# A nanobody against peptide deformylase, variant by variant

The starting design was a nanobody (VHH) modeled across several loops and helices of peptide deformylase, the enzyme that removes the formyl group from newly made proteins. Every structure and binding outcome here was computed from a modeled interface, not measured.

Target sequence: MALRHIVTEGDEILRKHCREVTEVTDRIRQTMTDMLETMRAEFGVGIAAPQVGIMRRMFVAEPEPGRVYYMINPVILEQSGSQTGDEGCLSVPGLIGTVDRPSHIKIEALDLDGVRQTYEFDDFDARVMCHEYDHLEGILYTDKATNVREAIEEADEEGVPSDEKKQDGSN

Starting nanobody: QLQLVESGGGLVQAGGSLRLSCTASGSTYRMGWFRQGPGKEREFVAYISTSGGVTYYADSVKGRFTISRDNAKNTLYLQMNSLKSEDTAVYYCAAVTREVLWGNKVWGKGTRVTVSS

Here is the predicted structure of the unmutated complex.
């Protein structure tokens, strides 16, 4: 039950290939629970292990609130169609960019009980899964994006009660 | 441009209750509350889904605080019960919208809550 530090662009861990999980242990389950809590506290829709400094092939996704997917050793079995849409990333704060993705995927992964599950996802859900899968290969969405731009204007010029300015994870 | 305006902060005795409100100028998806205590970094307090069916709380407030929303009024609430001195903070409303759904939050200006002994 611990929020984890989110690794941001510039750290080489985001560029490495993650290793497979050899056994789904209590430590792995606790790590993925912490990842979910960290993601939710940041209002995210997905988070991959390298984003919290862990080089294991696992990610958590919640494209729709209340529907959580734990993906351990994921493999994309099929991809089809195409879609164009905006993506952002907790590890690339403040930016958004346009990315082409498949509109349908079939993906296989172990769940928290170590049971192999097969899923099919469409549209935004497929986009989230592809985004998180890419992190396991050291790929950031900015590698694939066009029209990269700032995502948020501050709600007020002072944004912060005590020292002006605006940064996620800070004020 | 989405705007969030908090209200309901003030001075309250320990053990008391207070209800915060946050009105949004437009449609929002995930919403929640953060707070920043004296000398501390801003920390997560509570989250609520677009429909209101899923909620999530920081451990420090679980069982004492209740988040809710009224989508017809574009308003988010935080009911704070059994207040403690460590709950003293500026409380910020936060939301994501369609364009910033990937965790890039829009922030309100905050409302100050002071819990006295």
């Amino acid at each position: 039950m611990a929020l984890r530090h989110i690794v941001t662009e510039g750290d080489e861990i985001l560029r490495k290939h993650c290793r497979e999980v050899t056994e789904v242990t209590d430590r792995i389950r606790q790590t993925m629970t912490d990842m979910l809590e960290t993601m939710r506290a940041e209002f995210g829709v997905g988070i991959a292990a390298p984003q919290v400094g862990i080089m294991r092939r696992m990610f958590v996704a919640e494209p729709e609130p209340g529907r959580v997917y734990y993906m351990i050793n994921p493999v994309i079995l099929e991809q089809s169609g195409s879609q164009t849409g905006d993506e952002g990333c907790l590890s690339v704060p403040g930016l958004i960019g346009t990315v082409d993705r498949p509109s349908h995927i079939k993906i296989e992964a172990l769940d928290l009980d170590g049971v192999r599950q097969t899923y099919e996802f469409d549209d935004f859900d497929a986009r989230v899964m592809c985004h998180e899968y890419d992190h396991l290969e050291g790929i950031l969405y900015t590698d694939k994006a066009t029209n990269v731009r700032e995502a948020i204007e501050e709600a007020d010029e002072e944004g912060v009660p005590s020292d002006e300015k605006k940064q996620d994870g800070s004020n | 441009q989405l705007q969030l305006v908090e209200s309901g902060g003030g001075l309250v005795q320990a053990g008391g209750s207070l209800r915060l409100s946050c009105t949004a100028s437009g449609s929002t998806y995930r919403m929640g509350w953060f707070r920043q205590g004296p000398g501390k970094e801003r920390e997560f307090v509570a989250y609520i889904s677009t429909s209101g069916g899923v909620t999530y709380y920081a451990d420090s407030v679980k069982g004492r605080f209740t988040i809710s929303r009224d989508n017809a009024k574009n308003t988010l609430y935080l009911q704070m019960n059994s207040l403690k001195s460590e709950d003293t903070a500026v409380y910020y409303c936060a939301a994501v919208t369609r364009e910033v759904l990937w965790g890039n939050k829009v922030w309100g200006k905050g409302t100050r809550v002071t819990v006295s002994s």

Numbering runs sequentially along each chain rather than by an antibody scheme, and residues belong to the binder unless marked as the target's.

Phe34, Tyr47, Ala94, Val96 and Lys105 gathered around target Phe43, a loop residue, with Lys105 also forming a salt bridge to target Glu42. Trp102, in the third antigen-binding loop (CDR3), lay against target Val45, Glu87 and Gly88 and the helix bearing target Phe124, Arg127, Val128 and His131. It also hydrogen-bonded to the backbone of target Asp86. Elsewhere, Arg30 and Ser49 rested on target Pro65.

Each variant was made from, and compared with, the incumbent: the best design up to that point.

## The helix at target Glu37 and the loops at target Pro65 and Gly94

Y56N replaced a tyrosine that hydrogen-bonded to target Glu37 and lay against both it and target Arg40. The mutation yielded a binder predicted to be equivalent to the start. Asn56 kept the hydrogen bond and the contact with the arginine, suggesting that a small amide could do much of the ring's job.

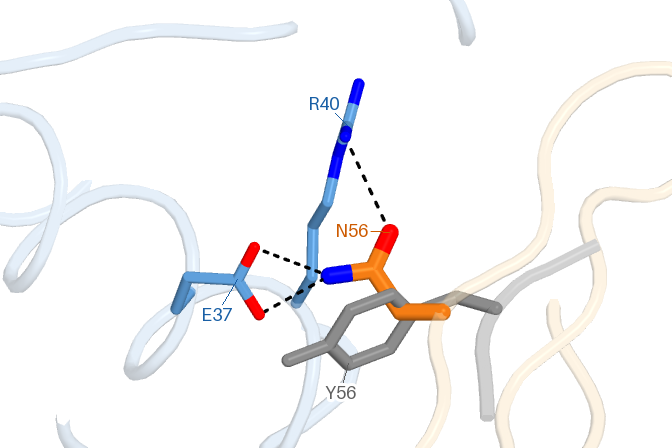
Y56N beside target Glu37 and Arg40, with the old side chain in gray, the new one in orange and target residues in blue. In every panel, a dashed line is a polar contact in that particular model; the text follows the consensus of the predictions, so the two can differ.

S49D and N104G changed the serine on target Pro65 and an asparagine that bonded to the backbone of target Gly94 and touched target Ala151 and Ile152. When the pair was modeled, the stability of the complex was essentially unaffected. Asp49 stayed on the proline, while Gly104 made no lasting contact. The binder shifted, and new bonds from Tyr29 and Arg30 to the target backbone may have offset the losses.

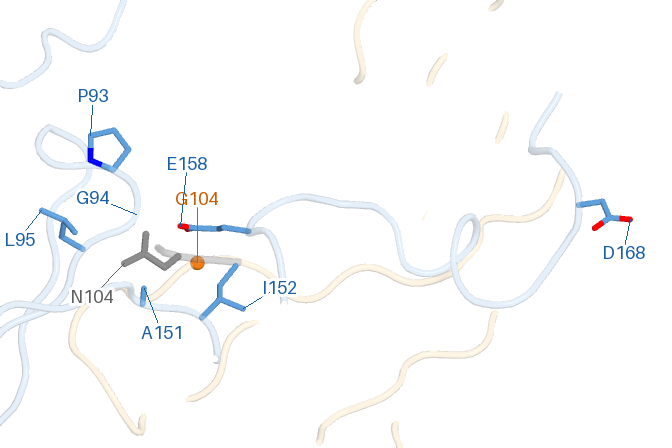
N104G among target Pro93, Gly94, Leu95, Ala151 and Ile152.

## CDR3 near target Phe124

E99S removed a charge that had no steady partner on the target. Per the model, binding moved neither up nor down, and the start remained the incumbent. Ser99 only grazed target Phe124, and Trp102 gave up some contacts as the binder moved. The contacts did not explain why this cost so little.

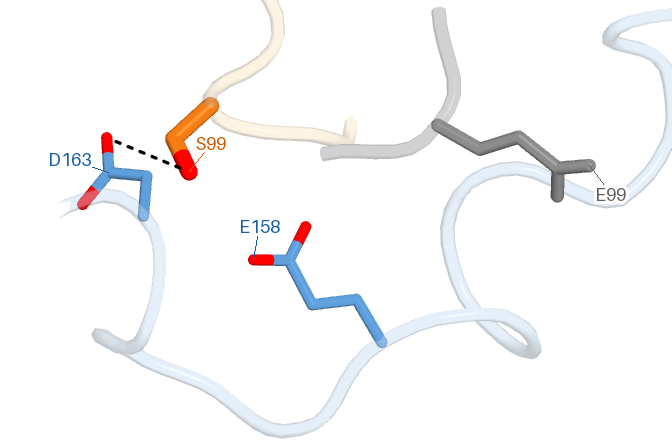
E99S with target Glu158 and Asp163, the old binder superimposed on the new pose.

L101S put a small polar residue in place of a leucine that leaned on target Phe124. It yielded a binder predicted to be far tighter, which became the incumbent. Ser101 itself held no stable contact, but in the rearranged complex Val100 reached target Phe124 and Arg98 formed a salt bridge with target Asp86, though it also approached the like charge of target Arg149. Removing the leucine probably let the loop settle more favorably, so the benefit appeared to be indirect.

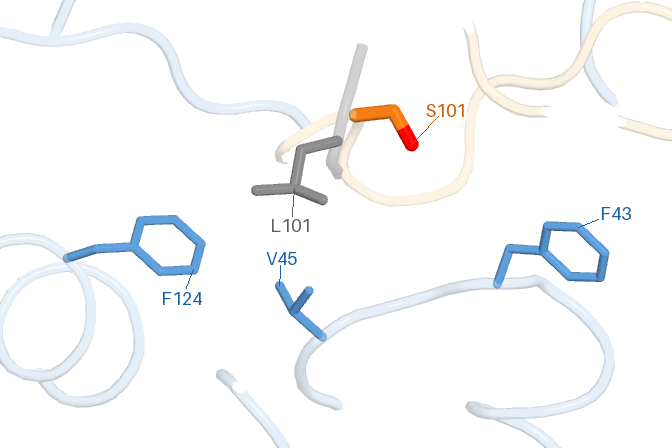
L101S with target Phe43, Val45 and Phe124.

## The face opposite target Arg40 and Phe43

G32V, made with L101S now in place, added a branched side chain where glycine had just brushed target Phe43. In the model, the complex was greatly destabilized. No reliable pose emerged, so there were no new contacts to read. Valine plausibly filled space needed by the target's ring or the binder residues around it.

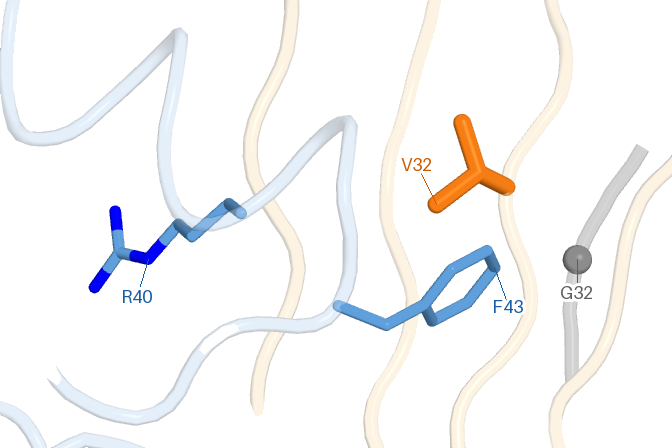
G32V with target Arg40 and Phe43.

Y47F and Y56H altered the tyrosines resting on target Phe43 and Arg40, respectively. Predicted binding moved downward. Yet Phe47 touched both of those residues, and His56 hydrogen-bonded to target Glu37 and Arg40. The contacts did not account for the decline, a reminder that added contacts need not be favorable overall.

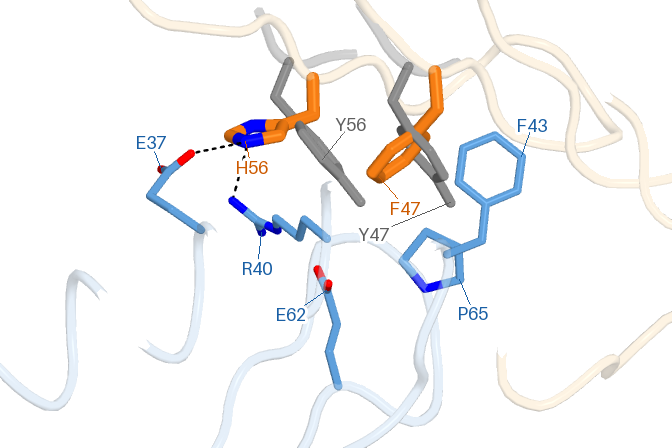
Y47F and Y56H with target Glu37, Arg40, Phe43, Glu62 and Pro65.

## CDR3 near target Val45 and Gly88

G32F, W102K, G103N and V106I came together. Besides the glycine near target Phe43 and the tryptophan, they changed Gly103, whose backbone bonded to that of target Phe43, and Val106, which touched target Ile152. The set yielded a far looser binder in the prediction. The model could not place it with confidence. Crowding at position 32 or a charge in the tryptophan's largely nonpolar site could each have contributed.

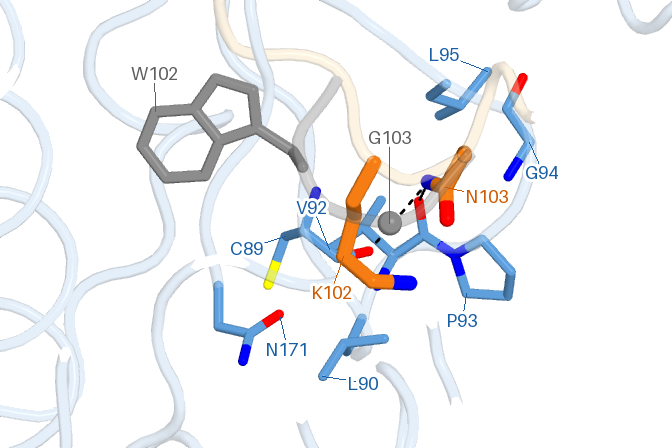
W102K and G103N with target Cys89, Leu90 and Val92 through Leu95.

Y47A, Y56D, W102Y and G103Y removed the rings on target Phe43 and Arg40 and put tyrosines in place of the broadly engaged tryptophan and its backbone-bonded neighbor. When they were modeled, the complex was strongly destabilized. Asp56 gained a salt bridge to target Arg40 and Tyr103 a hydrogen bond to target Glu132, but Tyr102 retained only target Val45 and Phe124. The new interactions apparently could not repay the lost packing, though no single mutation could be blamed.

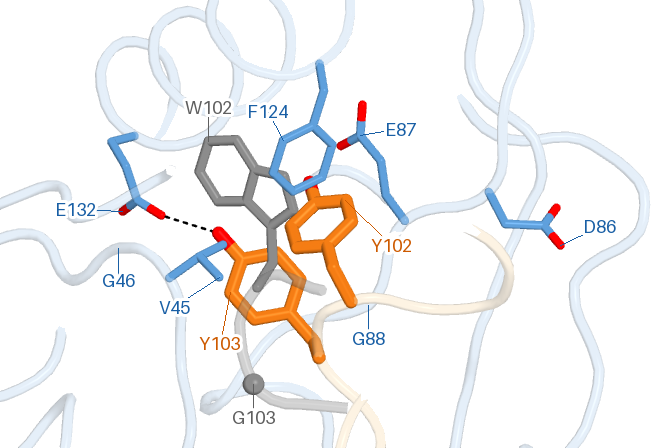
W102Y and G103Y with target Val45, Gly88, Phe124 and Glu132, the old binder superimposed on the new pose.

G103D changed only the glycine bonded to target Phe43. Per the model, binding moved sharply downward. Asp103 instead met target Gly88 and bonded to the backbone of target Cys89, while Trp102 and Asn104 lost their bonds to target Asp86 and Gly94. Glycine probably permitted a close approach or loop shape that a side chain disrupted.

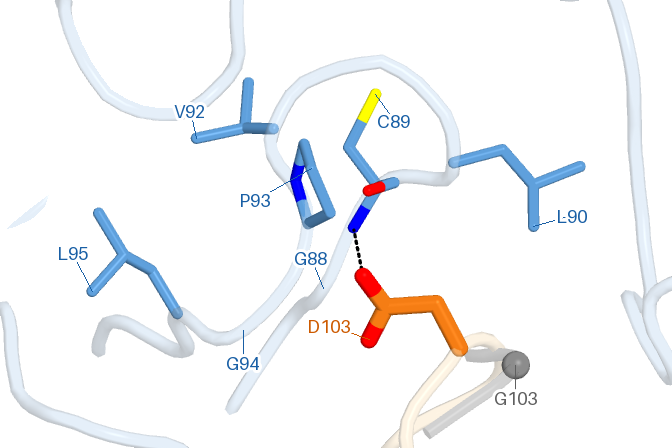
G103D with target Gly88, Cys89, Leu90 and Gly94.

G32M, V54I, W102T and N104V revisited the glycine near target Phe43 and the tryptophan, along with a valine on target Pro65 and Gly66 and the asparagine bonded to target Gly94. They yielded a binder expected to be much looser. No dependable pose was found. Threonine was likely too small to span the tryptophan's site, and methionine may have crowded position 32.

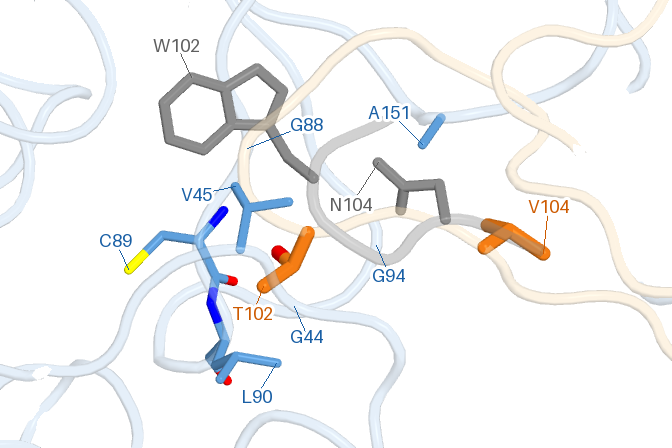
W102T and N104V with target Val45, Gly88, Gly94 and Ala151.

W102Y and K105A shrank the ring lying against the target's Phe124 helix and removed the charge paired with target Glu42. The modeled complex was heavily destabilized. Tyr102 moved toward target Cys89 and Leu90, leaving target Phe124, Arg127 and Val128. Ala105 still touched target Phe43 but could form no salt bridge. Either loss might have driven the result.

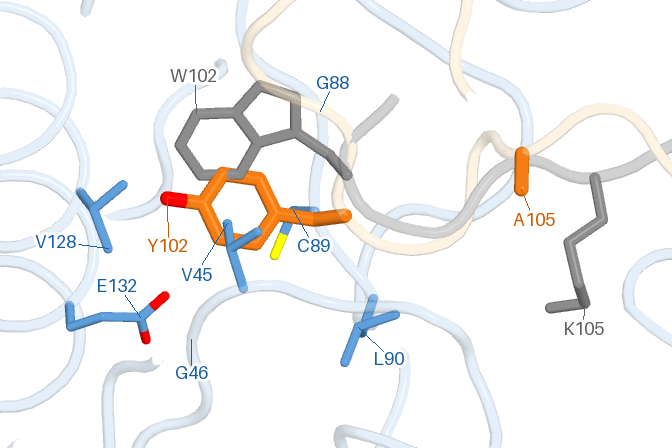
W102Y and K105A with target Val45, Gly88, Cys89, Leu90 and Val128.

## Target Pro65, target Phe43 and the neighboring CDR3 site

S49R placed a long, positive side chain where serine touched target Pro65. Computed binding moved steeply downward. Arg49 still touched the proline, but the binder shifted and Arg98 lost its salt bridge to target Asp86. Since aspartate had been tolerated here in an earlier pair, arginine's length or positive charge was the likelier problem than the loss of serine.

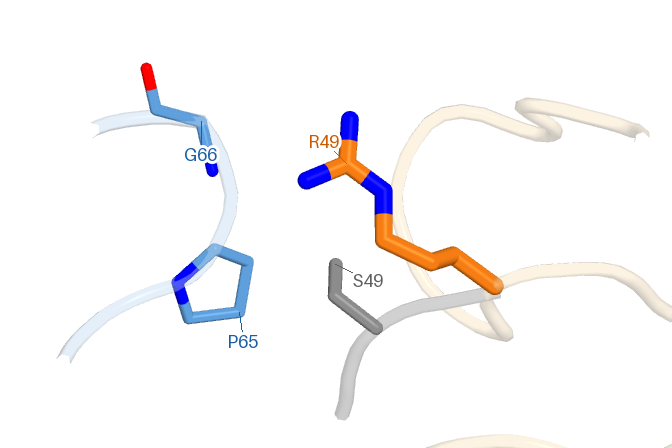
S49R beside target Pro65 and Gly66.

E99S, W102Y, N104R and K105A changed the unpartnered glutamate and the residues bonded to target Asp86, Gly94 and Glu42. Applied to the incumbent, they yielded a far looser binder by prediction. Its placement was uncertain. The variant included the already unfavorable W102Y and K105A pair, which may have been enough.

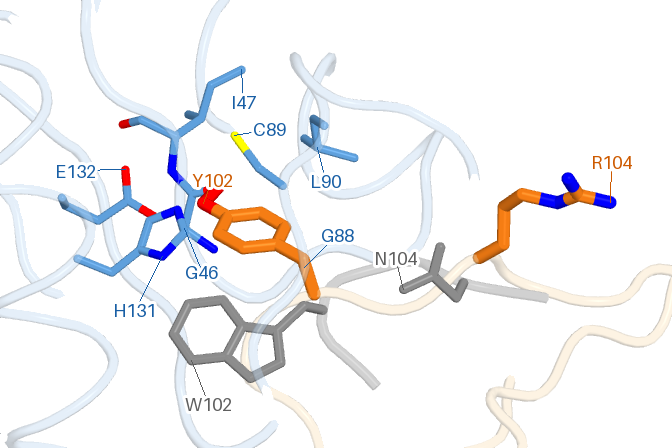
W102Y and N104R with target Gly88, Cys89, Leu90, His131 and Glu132.

R30Y and G32V replaced an arginine, now bonded to the backbone of target Phe43, and the glycine that skimmed the same residue. When they were modeled, the complex was severely destabilized. It lacked a trustworthy pose, as with G32V alone, so the variant said little about tyrosine at position 30.

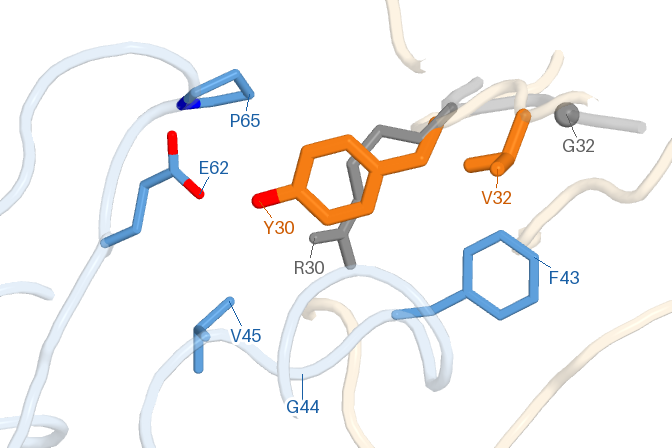
R30Y and G32V with target Phe43, Gly44, Val45, Glu62 and Pro65.

W102Y and K105L again exchanged the tryptophan on the target helix, this time with leucine replacing the lysine paired with target Glu42. Per the model, binding moved far downward. Leu105 kept contact with target Phe43, but the salt bridge and the Gly103 backbone bond were gone, and Tyr102 missed much of the helix. A larger nonpolar residue at 105 evidently did not rescue the combination.

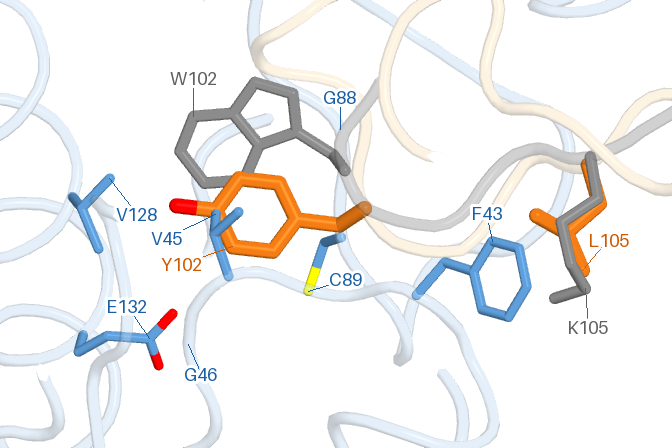
W102Y and K105L with target Phe43, Val45, Gly88, Cys89 and Val128.

R30I and G52N changed the arginine bonded to target Phe43 and a glycine with no consistent contact. They yielded a binder predicted to be much tighter, and both joined L101S in the incumbent. Ile30 lay against target Phe43 and Pro65, while Asn52 hydrogen-bonded to that proline's backbone. A nonpolar side chain between two rings and an amide beside a backbone carbonyl both made chemical sense, but their shares could not be separated. The binder also shifted and lost the Arg98 salt bridge, suggesting that it was dispensable.

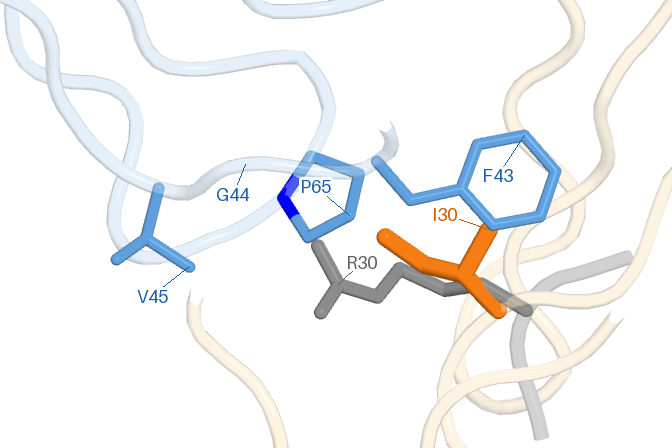
R30I with target Phe43, Gly44, Val45 and Pro65.

Y29F, V96T, T97R and V100D were made on that incumbent. Tyr29 had touched target Pro65 and bonded to the backbone of target Pro63, Val96 and Val100 had rested on target Phe43 and Ala151, respectively, and Thr97 had no regular partner. When the set was modeled, the complex was stabilized, and all four mutations were kept. Phe29 and Thr96 preserved the packing, Arg97 bonded to the backbone of target Ala151, and Asp100 only grazed target Ile96 and Ala151. The arginine's bond may have helped, but no variant isolated it.

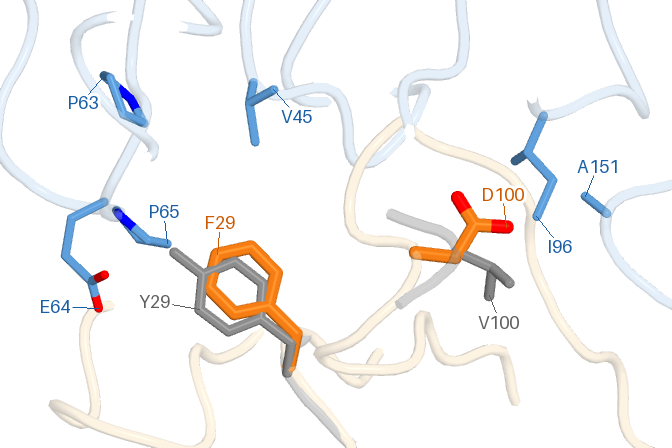
Y29F and V100D with target Pro63, Pro65, Ile96 and Ala151.

## The interface as a whole

The best design carried Y29F, R30I, G52N, V96T, T97R, V100D and L101S. It was predicted to bind far better than the start, through a confidently modeled interface.

Best design: QLQLVESGGGLVQAGGSLRLSCTASGSTFIMGWFRQGPGKEREFVAYISTSNGVTYYADSVKGRFTISRDNAKNTLYLQMNSLKSEDTAVYYCAATRREDSWGNKVWGKGTRVTVSS

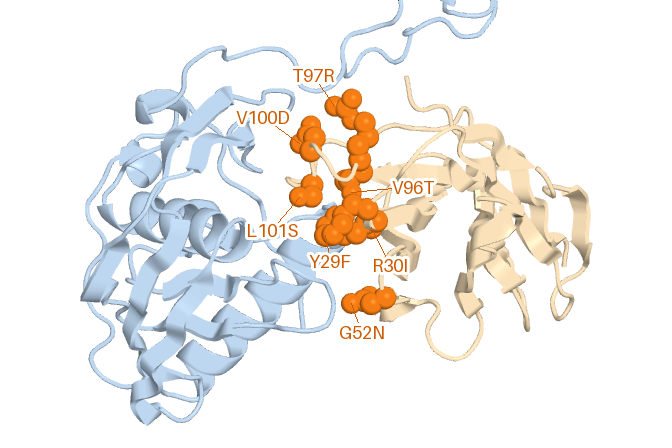
The whole final complex, with the target in pale blue, the binder in pale orange and side chains that differ from the start as orange spheres.

The predictions favored a largely nonpolar cradle for target Phe43, built from Ile30, Phe34, Phe44, Tyr47, Ala94 and Thr96, with glycine at position 32. Along the target's Pro65 loop, they favored nonpolar packing from positions 29, 30 and 54, a small residue at 49 and a hydrogen-bond donor at 52. In CDR3, they favored serine over leucine at 101, tryptophan at 102, glycine at 103 and lysine at 105 facing target Glu42, although 102 and 105 were never changed alone.

The predictions disfavored side chains at 32 and 103, arginine at 49, the Y47F and Y56H pair, and every combination that replaced Trp102. Overall, they pointed to a binder that enclosed target Phe43, packed against target Pro65 and kept a broad aromatic ring on the target's Phe124 helix.